Fitting a nanobody to a winged helix-turn-helix regulator

This site asks a binder to handle two kinds of chemistry at once. A long loop near the target's N-terminus is rich in glycine and charged residues, so it offers backbone hydrogen bonds and salt bridges but little to bury. Beside it, the folded domain presents leucines bordered by lysines. The target is a winged helix-turn-helix transcriptional regulator from the TACK group of archaea, possibly just one domain of it.

Target sequence: MPCGRRSTRKEKPVEGGKEGAKLDDLSKKILDTMKKLGKPVKCGDIAKELGVPVQQVTGKMRSLMKSGLVKKGEGGTYTLA

Starting nanobody: QVQLQESGGGLVQAGGSLRLSCAASGSDSEIFAVDWDRQAPGKQRELVATILRYPPPSYADSVKGRFTISRDNAKNTVYLQMNSLKPEDTAVYYCNALALSPSYRVSRYWGQGTQVTVSS

Predicted complex (target, then binder):
């Protein structure tokens, strides 16, 4: 049984001008930190840079991945999409 | 508010090459992932290539080794270099982009598409 085959994209084209969800402050800080570091990073590295508990970063990372702004890298790292 | 404009499509003989462009304009939004999709007559739209802010880009198996996606951030333009074209590559090619506004709103925008026709 084949696995991992490329699937057809289900999303319909969306005309320009449609606004999406607004990011909260922690999400903004996470993205800015990832831009600053410029490489694949773990949530712990981001948490250290921001001075926040790592659990806050991991929770937001899942949300940022669902938004499409962040992608999983190798070894538990994340990158900007 | 982001507008995407595709260009570079046309008619080409099999074995030939085309370079598609996807130029972004219309706002101060920051562009993240950019995808090229294609849709052939009677078929579902399929993802062809994706370029992220961090390398490497990714490709559908059917185009690996023949197509190259690249980005020129200074021009807010993404390119799809299509080499060794085959009749099966005939389709309308669409770009789409994930964008983050200065007010930190996330939106996805699509271009109108550009026709690529590969004759034998």
């Amino acid at each position: 049984m084949p696995c991992g085959r490329r699937s057809t994209r289900k999303e319909k084209p969306v005309e320009g001008g449609k606004e999406g969800a607004k990011l909260d402050d922690l999400s903004k800080k996470i993205l800015d930190t990832m831009k600053k570091l410029g490489k694949p990073v773990k949530c712990g590295d981001i948490a250290k840079e921001l001075g926040v508990p790592v659990q806050q970063v991991t929770g937001k990372m899942r949300s940022l991945m669902k938004s499409g702004l962040v992608k999983k890298g190798e070894g538990g790292t994340y990158t900007l999409a | 508010q982001v507008q995407l404009q595709e260009s570079g499509g046309g008619l080409v003989q099999a074995g030939g090459s085309l370079r598609l462009s996807c130029a972004a304009s219309g706002s101060d939004s920051e562009i993240f992932a950019v995808d090229w999709d294609r849709q052939a007559p009677g078929k579902q739209r399929e993802l062809v290539a994706t370029i992220l802010r961090y390398p490497p880009p990714s490709y559908a198996d059917s185009v690996k080794g023949r197509f190259t996606i690249s980005r020129d951030n200074a021009k807010n333009t993404v390119y799809l270099q299509m080499n060794s074209l085959k009749p099966e590559d005939t389709a309308v090619y669409y770009c789409n982009a994930l964008a983050l506004s200065p007010s930190y709103r996330v939106s996805r925008y699509w271009g109108q598409g550009t026709q690529v026709t590969v004759s034998s």

Numbering runs sequentially along each chain, with no antibody scheme applied. All structures and outcomes here come from computational prediction and evaluation of the interface, not from measurement.

At the start, the binder's CDR3 runs along target residues G16 to L23, while its D35 and D37 form salt bridges with target R9. CDR1 and CDR2 meet the folded domain, including its terminal L80 and A81. Each design is built on the best so far, called the reference, and compared with it. Changes always refer to the binder.

The first design combines R53K and Y54R in CDR2, where R53 rests on target L80 and Y54 on target K39, P40 and T79. It ranks worse. K53 shifts to target A81, R54 only grazes the surface, and binder F32 and L98 lose hydrophobic contacts. Trading a ring for a positive charge among lysines may be unfavorable, though neither change is tested alone.

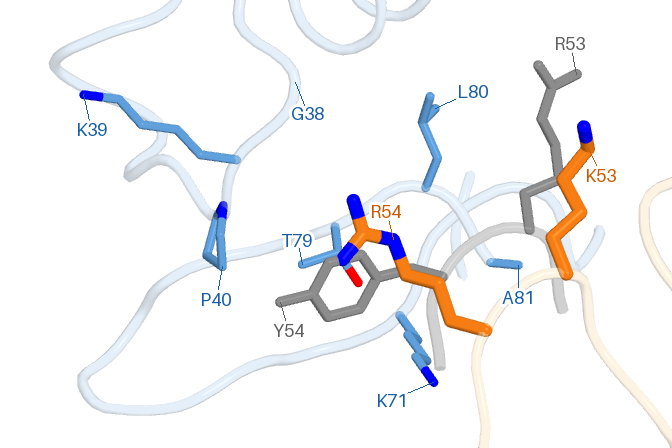
R53K and Y54R near target K39, K71, L80 and A81, with old side chains gray, new ones orange and target residues blue. These views use one predicted model apiece and draw its polar contacts as dashes; the discussion ignores those that don't recur across predictions.

S107G removes a CDR3 side chain that hydrogen bonds to the backbone of target K18 and G20. The design scores level with the reference and is not kept. G107 makes little contact, but binder R108 gains a backbone bond to target K18, and framework residues R45 and Y94 pick up packing, which may offset the loss.

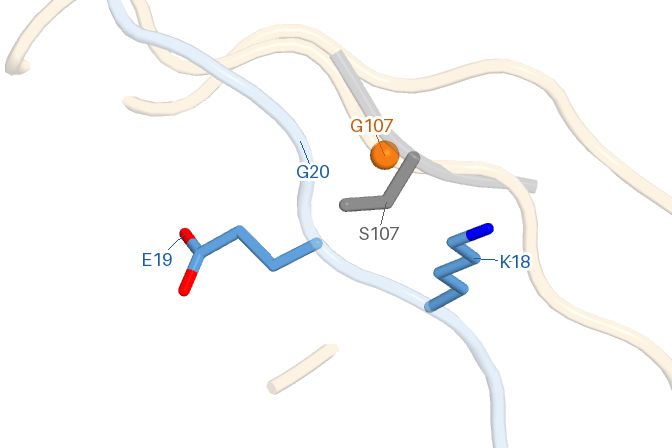
S107G beside target K18, E19 and G20.

R53F and Y54V put purely hydrophobic groups in place of the arginine on target L80 and the tyrosine on K39, P40 and T79. The pair is predicted to diminish binding sharply. No reliable binding geometry emerges, so there are no new contacts to read, but hydrophobicity alone is apparently not enough here.

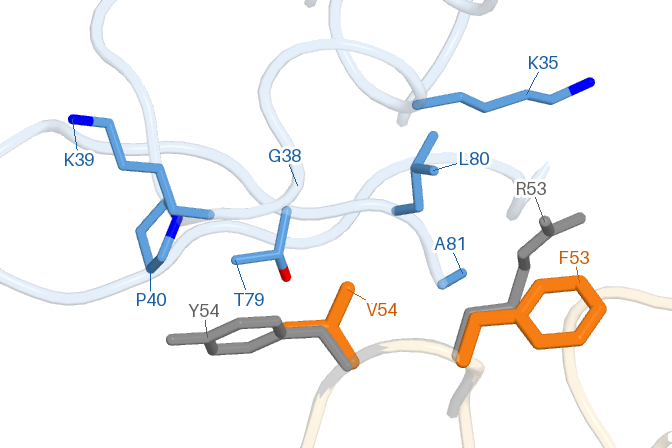
R53F and Y54V overlaid on the reference pose, near target K39, P40, T79 and L80.

Next come A33P in CDR1 and L52Q in CDR2. Both original residues touch target A81, and L52 also lies against K71. The ranking is essentially unchanged, and the reference stays. P33 and Q52 preserve that packing, while Q52 and the backbone of binder Y54 add hydrogen bonds to target K71. A lysine has a hydrocarbon stem and a charged tip, which may explain why it accepts either kind of neighbor.

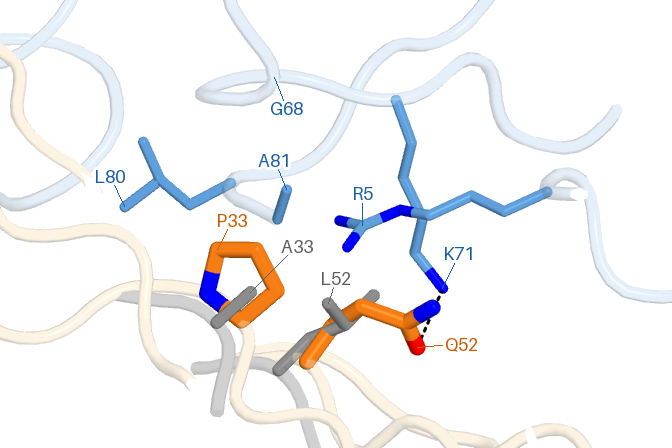
A33P and L52Q near target K71, L80 and A81.

P57T replaces a CDR2 proline that has no consistent contact with the target. It scores above the reference and is carried forward. T57 makes no consistent contact either, and binder F32 and Y54 actually lose some packing. The contacts do not explain the gain, though removing a proline may let the loop settle differently.

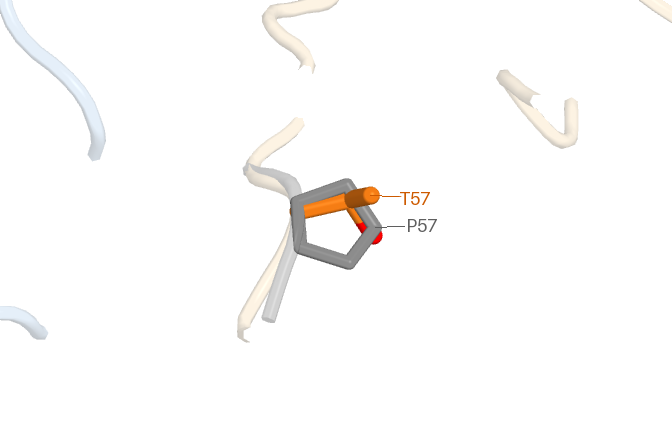
P57T, with the earlier binder overlaid on the new pose and no target residue close enough to draw.

Y104F and R105K alter CDR3. Y104 pairs its backbone with target L23 and packs against L23 and K28, while R105 lies along target A21 and K22 and hydrogen bonds to the G20 backbone. The design ranks far worse, and its placement becomes uncertain. Although conservative, these changes remove a hydroxyl and a guanidinium, and either could matter.

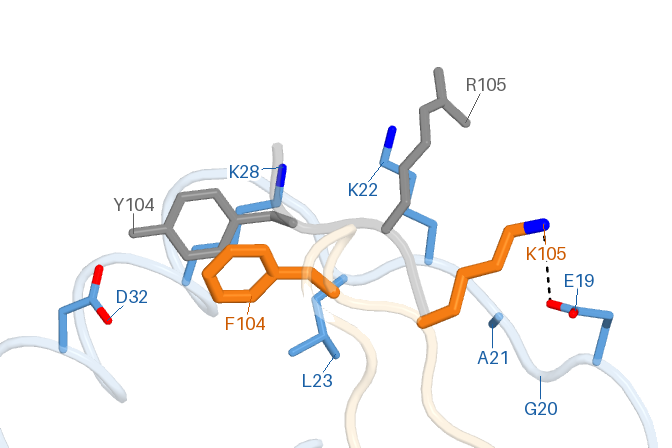
Y104F and R105K near target G20, A21, K22, L23 and K28.

F32D and Y54K exchange rings for charges. F32, in CDR1, covers target L69 and A81, whereas Y54 now only brushes G38, T79 and L80. The combination is predicted to destabilize the complex severely, leaving no well-defined arrangement. A carboxylate against a leucine is a plausible cause, but the added lysine could contribute.

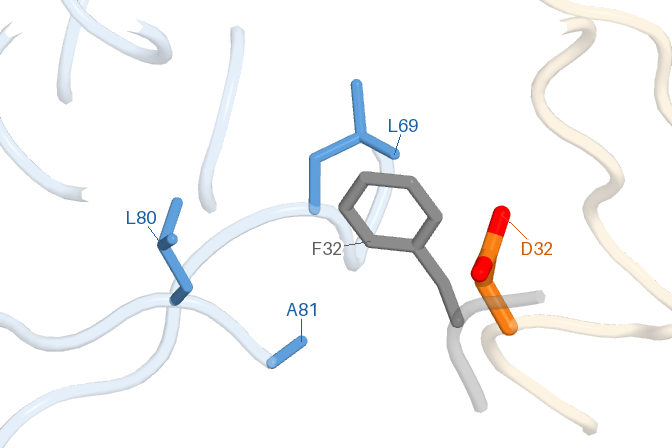
F32D near target L69, L80 and A81.

R108K keeps the positive charge at a CDR3 position with no lasting target contact in the reference. It underperforms badly in silico, and the nanobody cannot be placed with confidence. Direct contacts offer no explanation. The arginine may help support the binder's own loop.

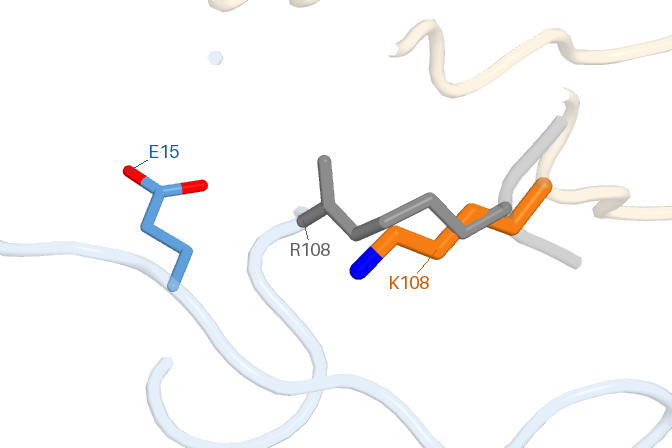
R108K overlaid on the reference pose, near target E15.

P56E changes a CDR2 proline with no regular target contact, and L100M changes a CDR3 leucine that sits against target L23. Together they score far below the reference, with no dependable model of the complex. Methionine may fit less snugly than branched leucine, or losing the proline may disturb CDR2.

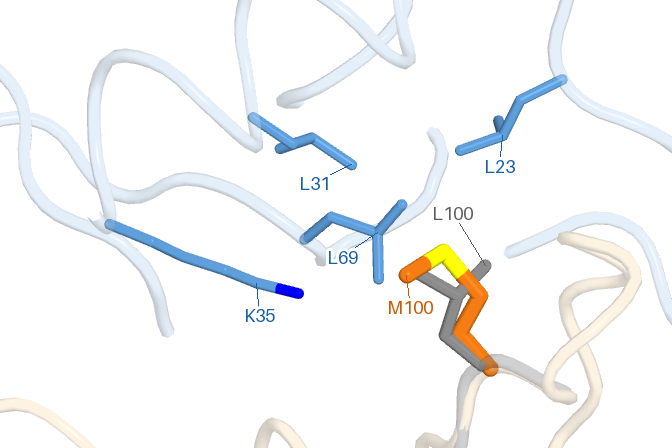
L100M overlaid on the reference pose, near target L23, L31, K35 and L69.

Y104S and R105K return to the tyrosine on target L23 and K28 and the arginine along G20 to K22. This design ranks far worse and yields no convincing geometry. Serine has a hydroxyl but lacks the ring's reach and packing surface. R105K is present again, so the effects remain entangled.

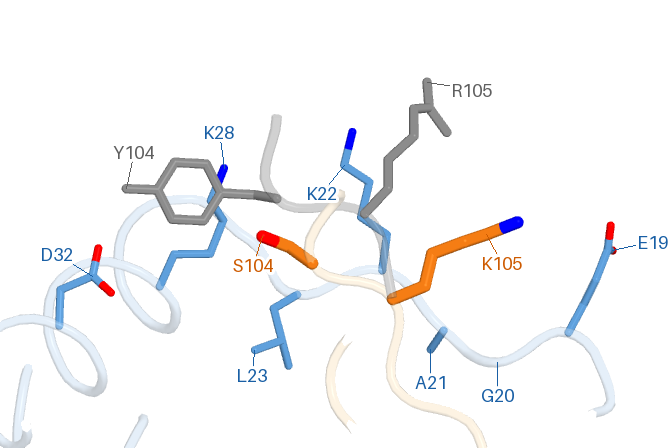
Y104S and R105K near target G20, K22, L23, K28 and D32.

S58V, at a CDR2 position without a stable target contact, comes with R105Q, at the arginine that bonds to the backbone of target G20. The prediction is for greatly diminished binding, and the binder's position is unresolved. Glutamine is shorter and neutral, so it may suit this loop less well, but S58V cannot be ruled out.

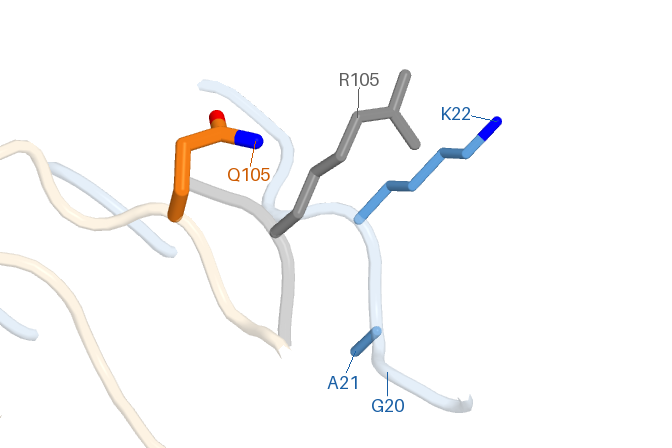
R105Q beside target G20, A21 and K22.

Y104F alone removes just the hydroxyl from the ring lying on target L23 and K28. It scores far below the reference, again without a trustworthy placement. This change is therefore sufficient for a large predicted loss, and the earlier pairs say little about R105K. The hydroxyl seems important, perhaps because it can reach nearby target D32.

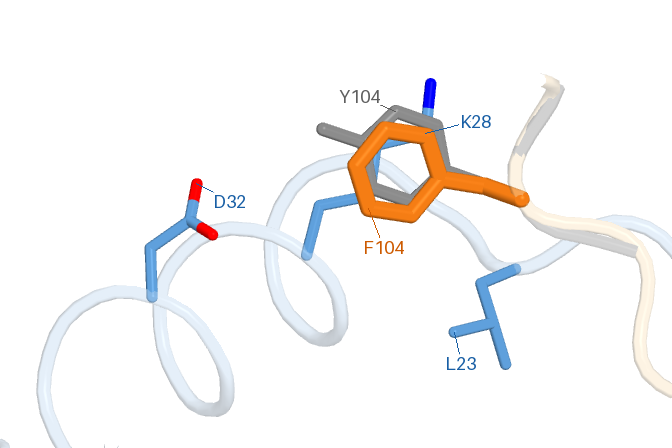
Y104F near target L23, K28 and D32.

L52F enlarges the CDR2 residue on target K71 and A81, and P55A replaces a proline with no persistent target contact. The pair is predicted to boost binding and becomes the reference. F52 and A55 both pack against K71 and A81. Binder Y54 now settles onto target L80 and A81, with a backbone hydrogen bond to A81, while binder F32 and R53 give up contacts there. A broader ring and a less constrained backbone may jointly seat CDR2 better.

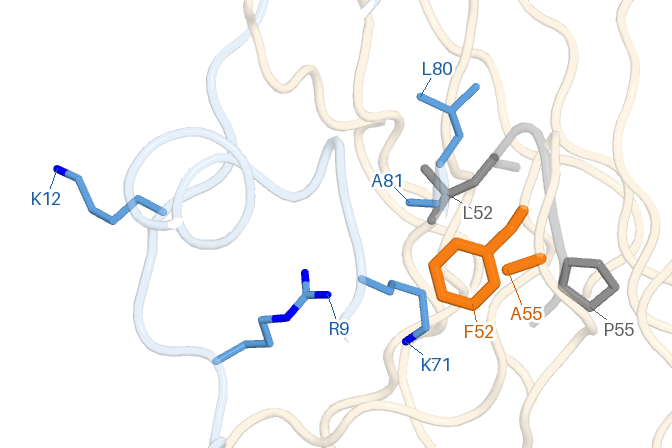
L52F and P55A near target K71, L80 and A81.

S29D alters a CDR1 serine with no sustained target contact, and R53K an arginine that now just skims target A81. The design outperforms the reference in silico, so both changes are kept. Neither new side chain gains contact. Elsewhere, binder D37 packs against target R9, and binder R45 and V106 gain backbone bonds to target R9 and G20, respectively. Added negative charge could suit this basic target, but the link to those distant gains is unclear.

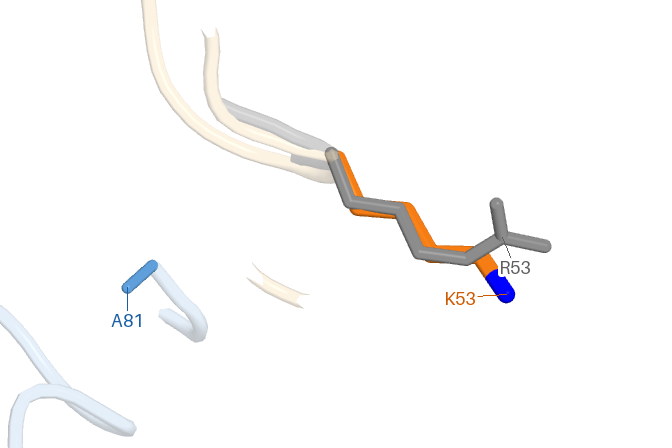
R53K beside target A81.

F32L shrinks the residue covering target L69, while A55Y enlarges the one against K71 and A81. The result ranks far worse. Y55 retains that packing and adds a hydrogen bond to the backbone of target K72, but L32 hardly reaches L69, and binder D37 and R45 lose their recent gains at target R9. Lost coverage or a binder displaced by the larger residue could outweigh the new bond.

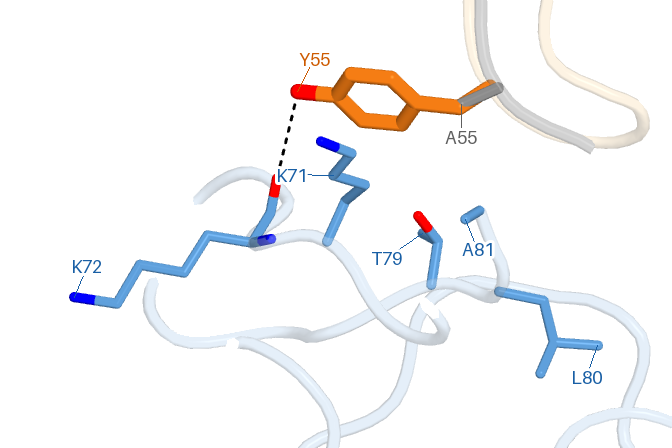
A55Y near target K71, K72, L80 and A81.

A55G removes the methyl group resting on target K71 and A81. It is predicted to destabilize the complex. G55 makes only glancing contact and binder F52 loses its packing on K71, although binder L100 regains target L23. The methyl probably fills a small space, and glycine may also loosen the loop.

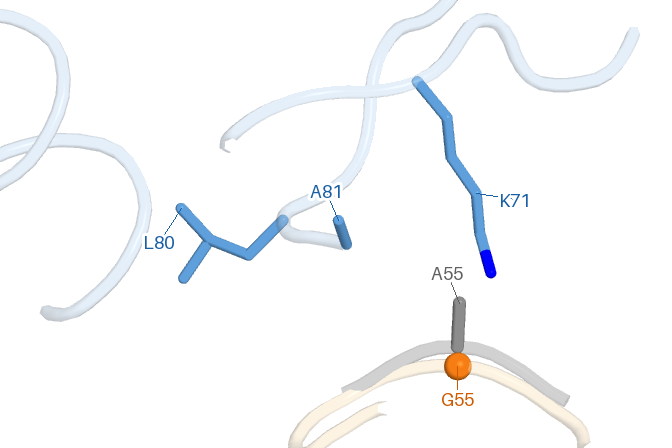
A55G near target K71, L80 and A81.

Y54Q and V106K affect both sides of the site. Y54 packs on target L80 and A81 and bonds to the A81 backbone. In CDR3, V106 pairs its backbone with target G20 and A21 and touches L23. The design underperforms by a wide margin, with no credible docking arrangement. Backbone bonds remain chemically possible, so lost ring packing or a charge beside L23 is the likelier cause.

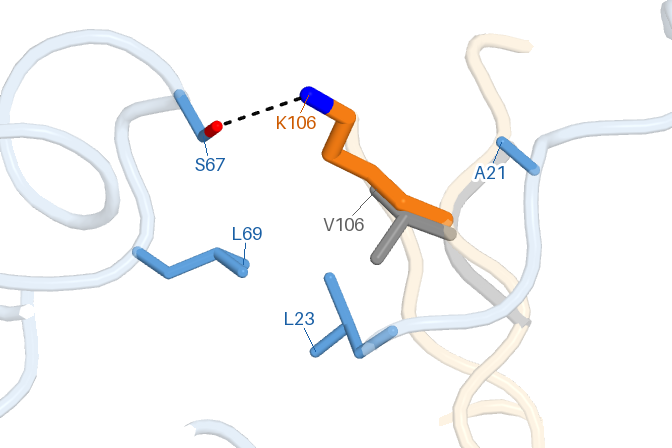
V106K near target A21, L23, S67 and L69.

Y104S and V106M change CDR3 residues that both pack on target L23 and pair with the loop's backbone. In this reference, Y104 also lies on target K28 and hydrogen bonds to D32. The design scores far below the reference and has no settled placement. Serine is probably too short to reach D32, in line with the other tyrosine replacements, so methionine's own effect remains unknown.

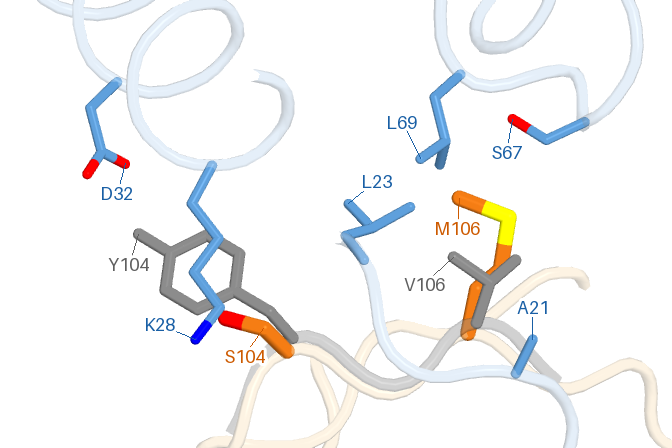
Y104S and V106M overlaid on the reference pose, near target A21, L23, K28 and D32.

The best design overall carries S29D, L52F, R53K, P55A and P57T. It ranks far better than the start, and its interface is predicted with confidence.

Final sequence: QVQLQESGGGLVQAGGSLRLSCAASGSDDEIFAVDWDRQAPGKQRELVATIFKYAPTSYADSVKGRFTISRDNAKNTVYLQMNSLKPEDTAVYYCNALALSPSYRVSRYWGQGTQVTVSS

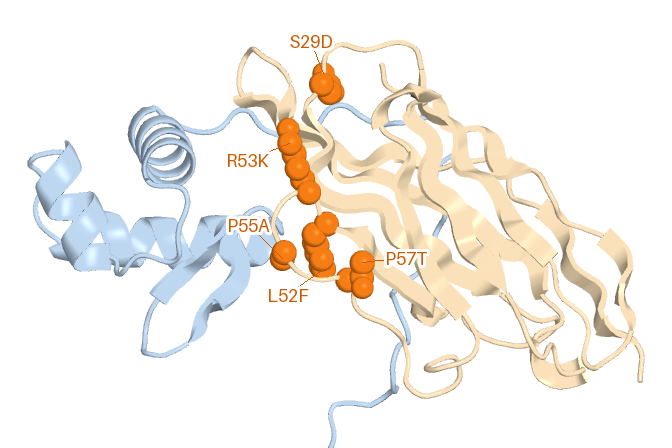
The final complex, with the target pale blue, the binder pale orange and side chains that differ from the start as orange spheres.

The predictions favor a binder that pairs its CDR3 backbone with target G20, A21 and L23. The clearest side-chain preference is tyrosine at binder position 104, with its ring on target L23 and K28 and its hydroxyl apparently serving D32. R108 is also favored over lysine, for reasons the contacts leave open. The best model retains binder V106 against target L23 and R105 paired with E19, though neither is changed alone. Its acidic residues, never varied, meet target R9 through D35 and D37, and K35 through E30.

On the folded domain, the predictions favor aromatic packing, with binder F32 on target L69, F52 on K71 and A81, and Y54 on L80 and A81, although that evidence comes from paired changes. Alanine is preferred to glycine at binder position 55, and threonine to proline at 57. They argue against replacing Y104 or R108 with close relatives, against placing charges on the hydrophobic contacts, and against counting on an extra hydrogen bond to make up for lost packing.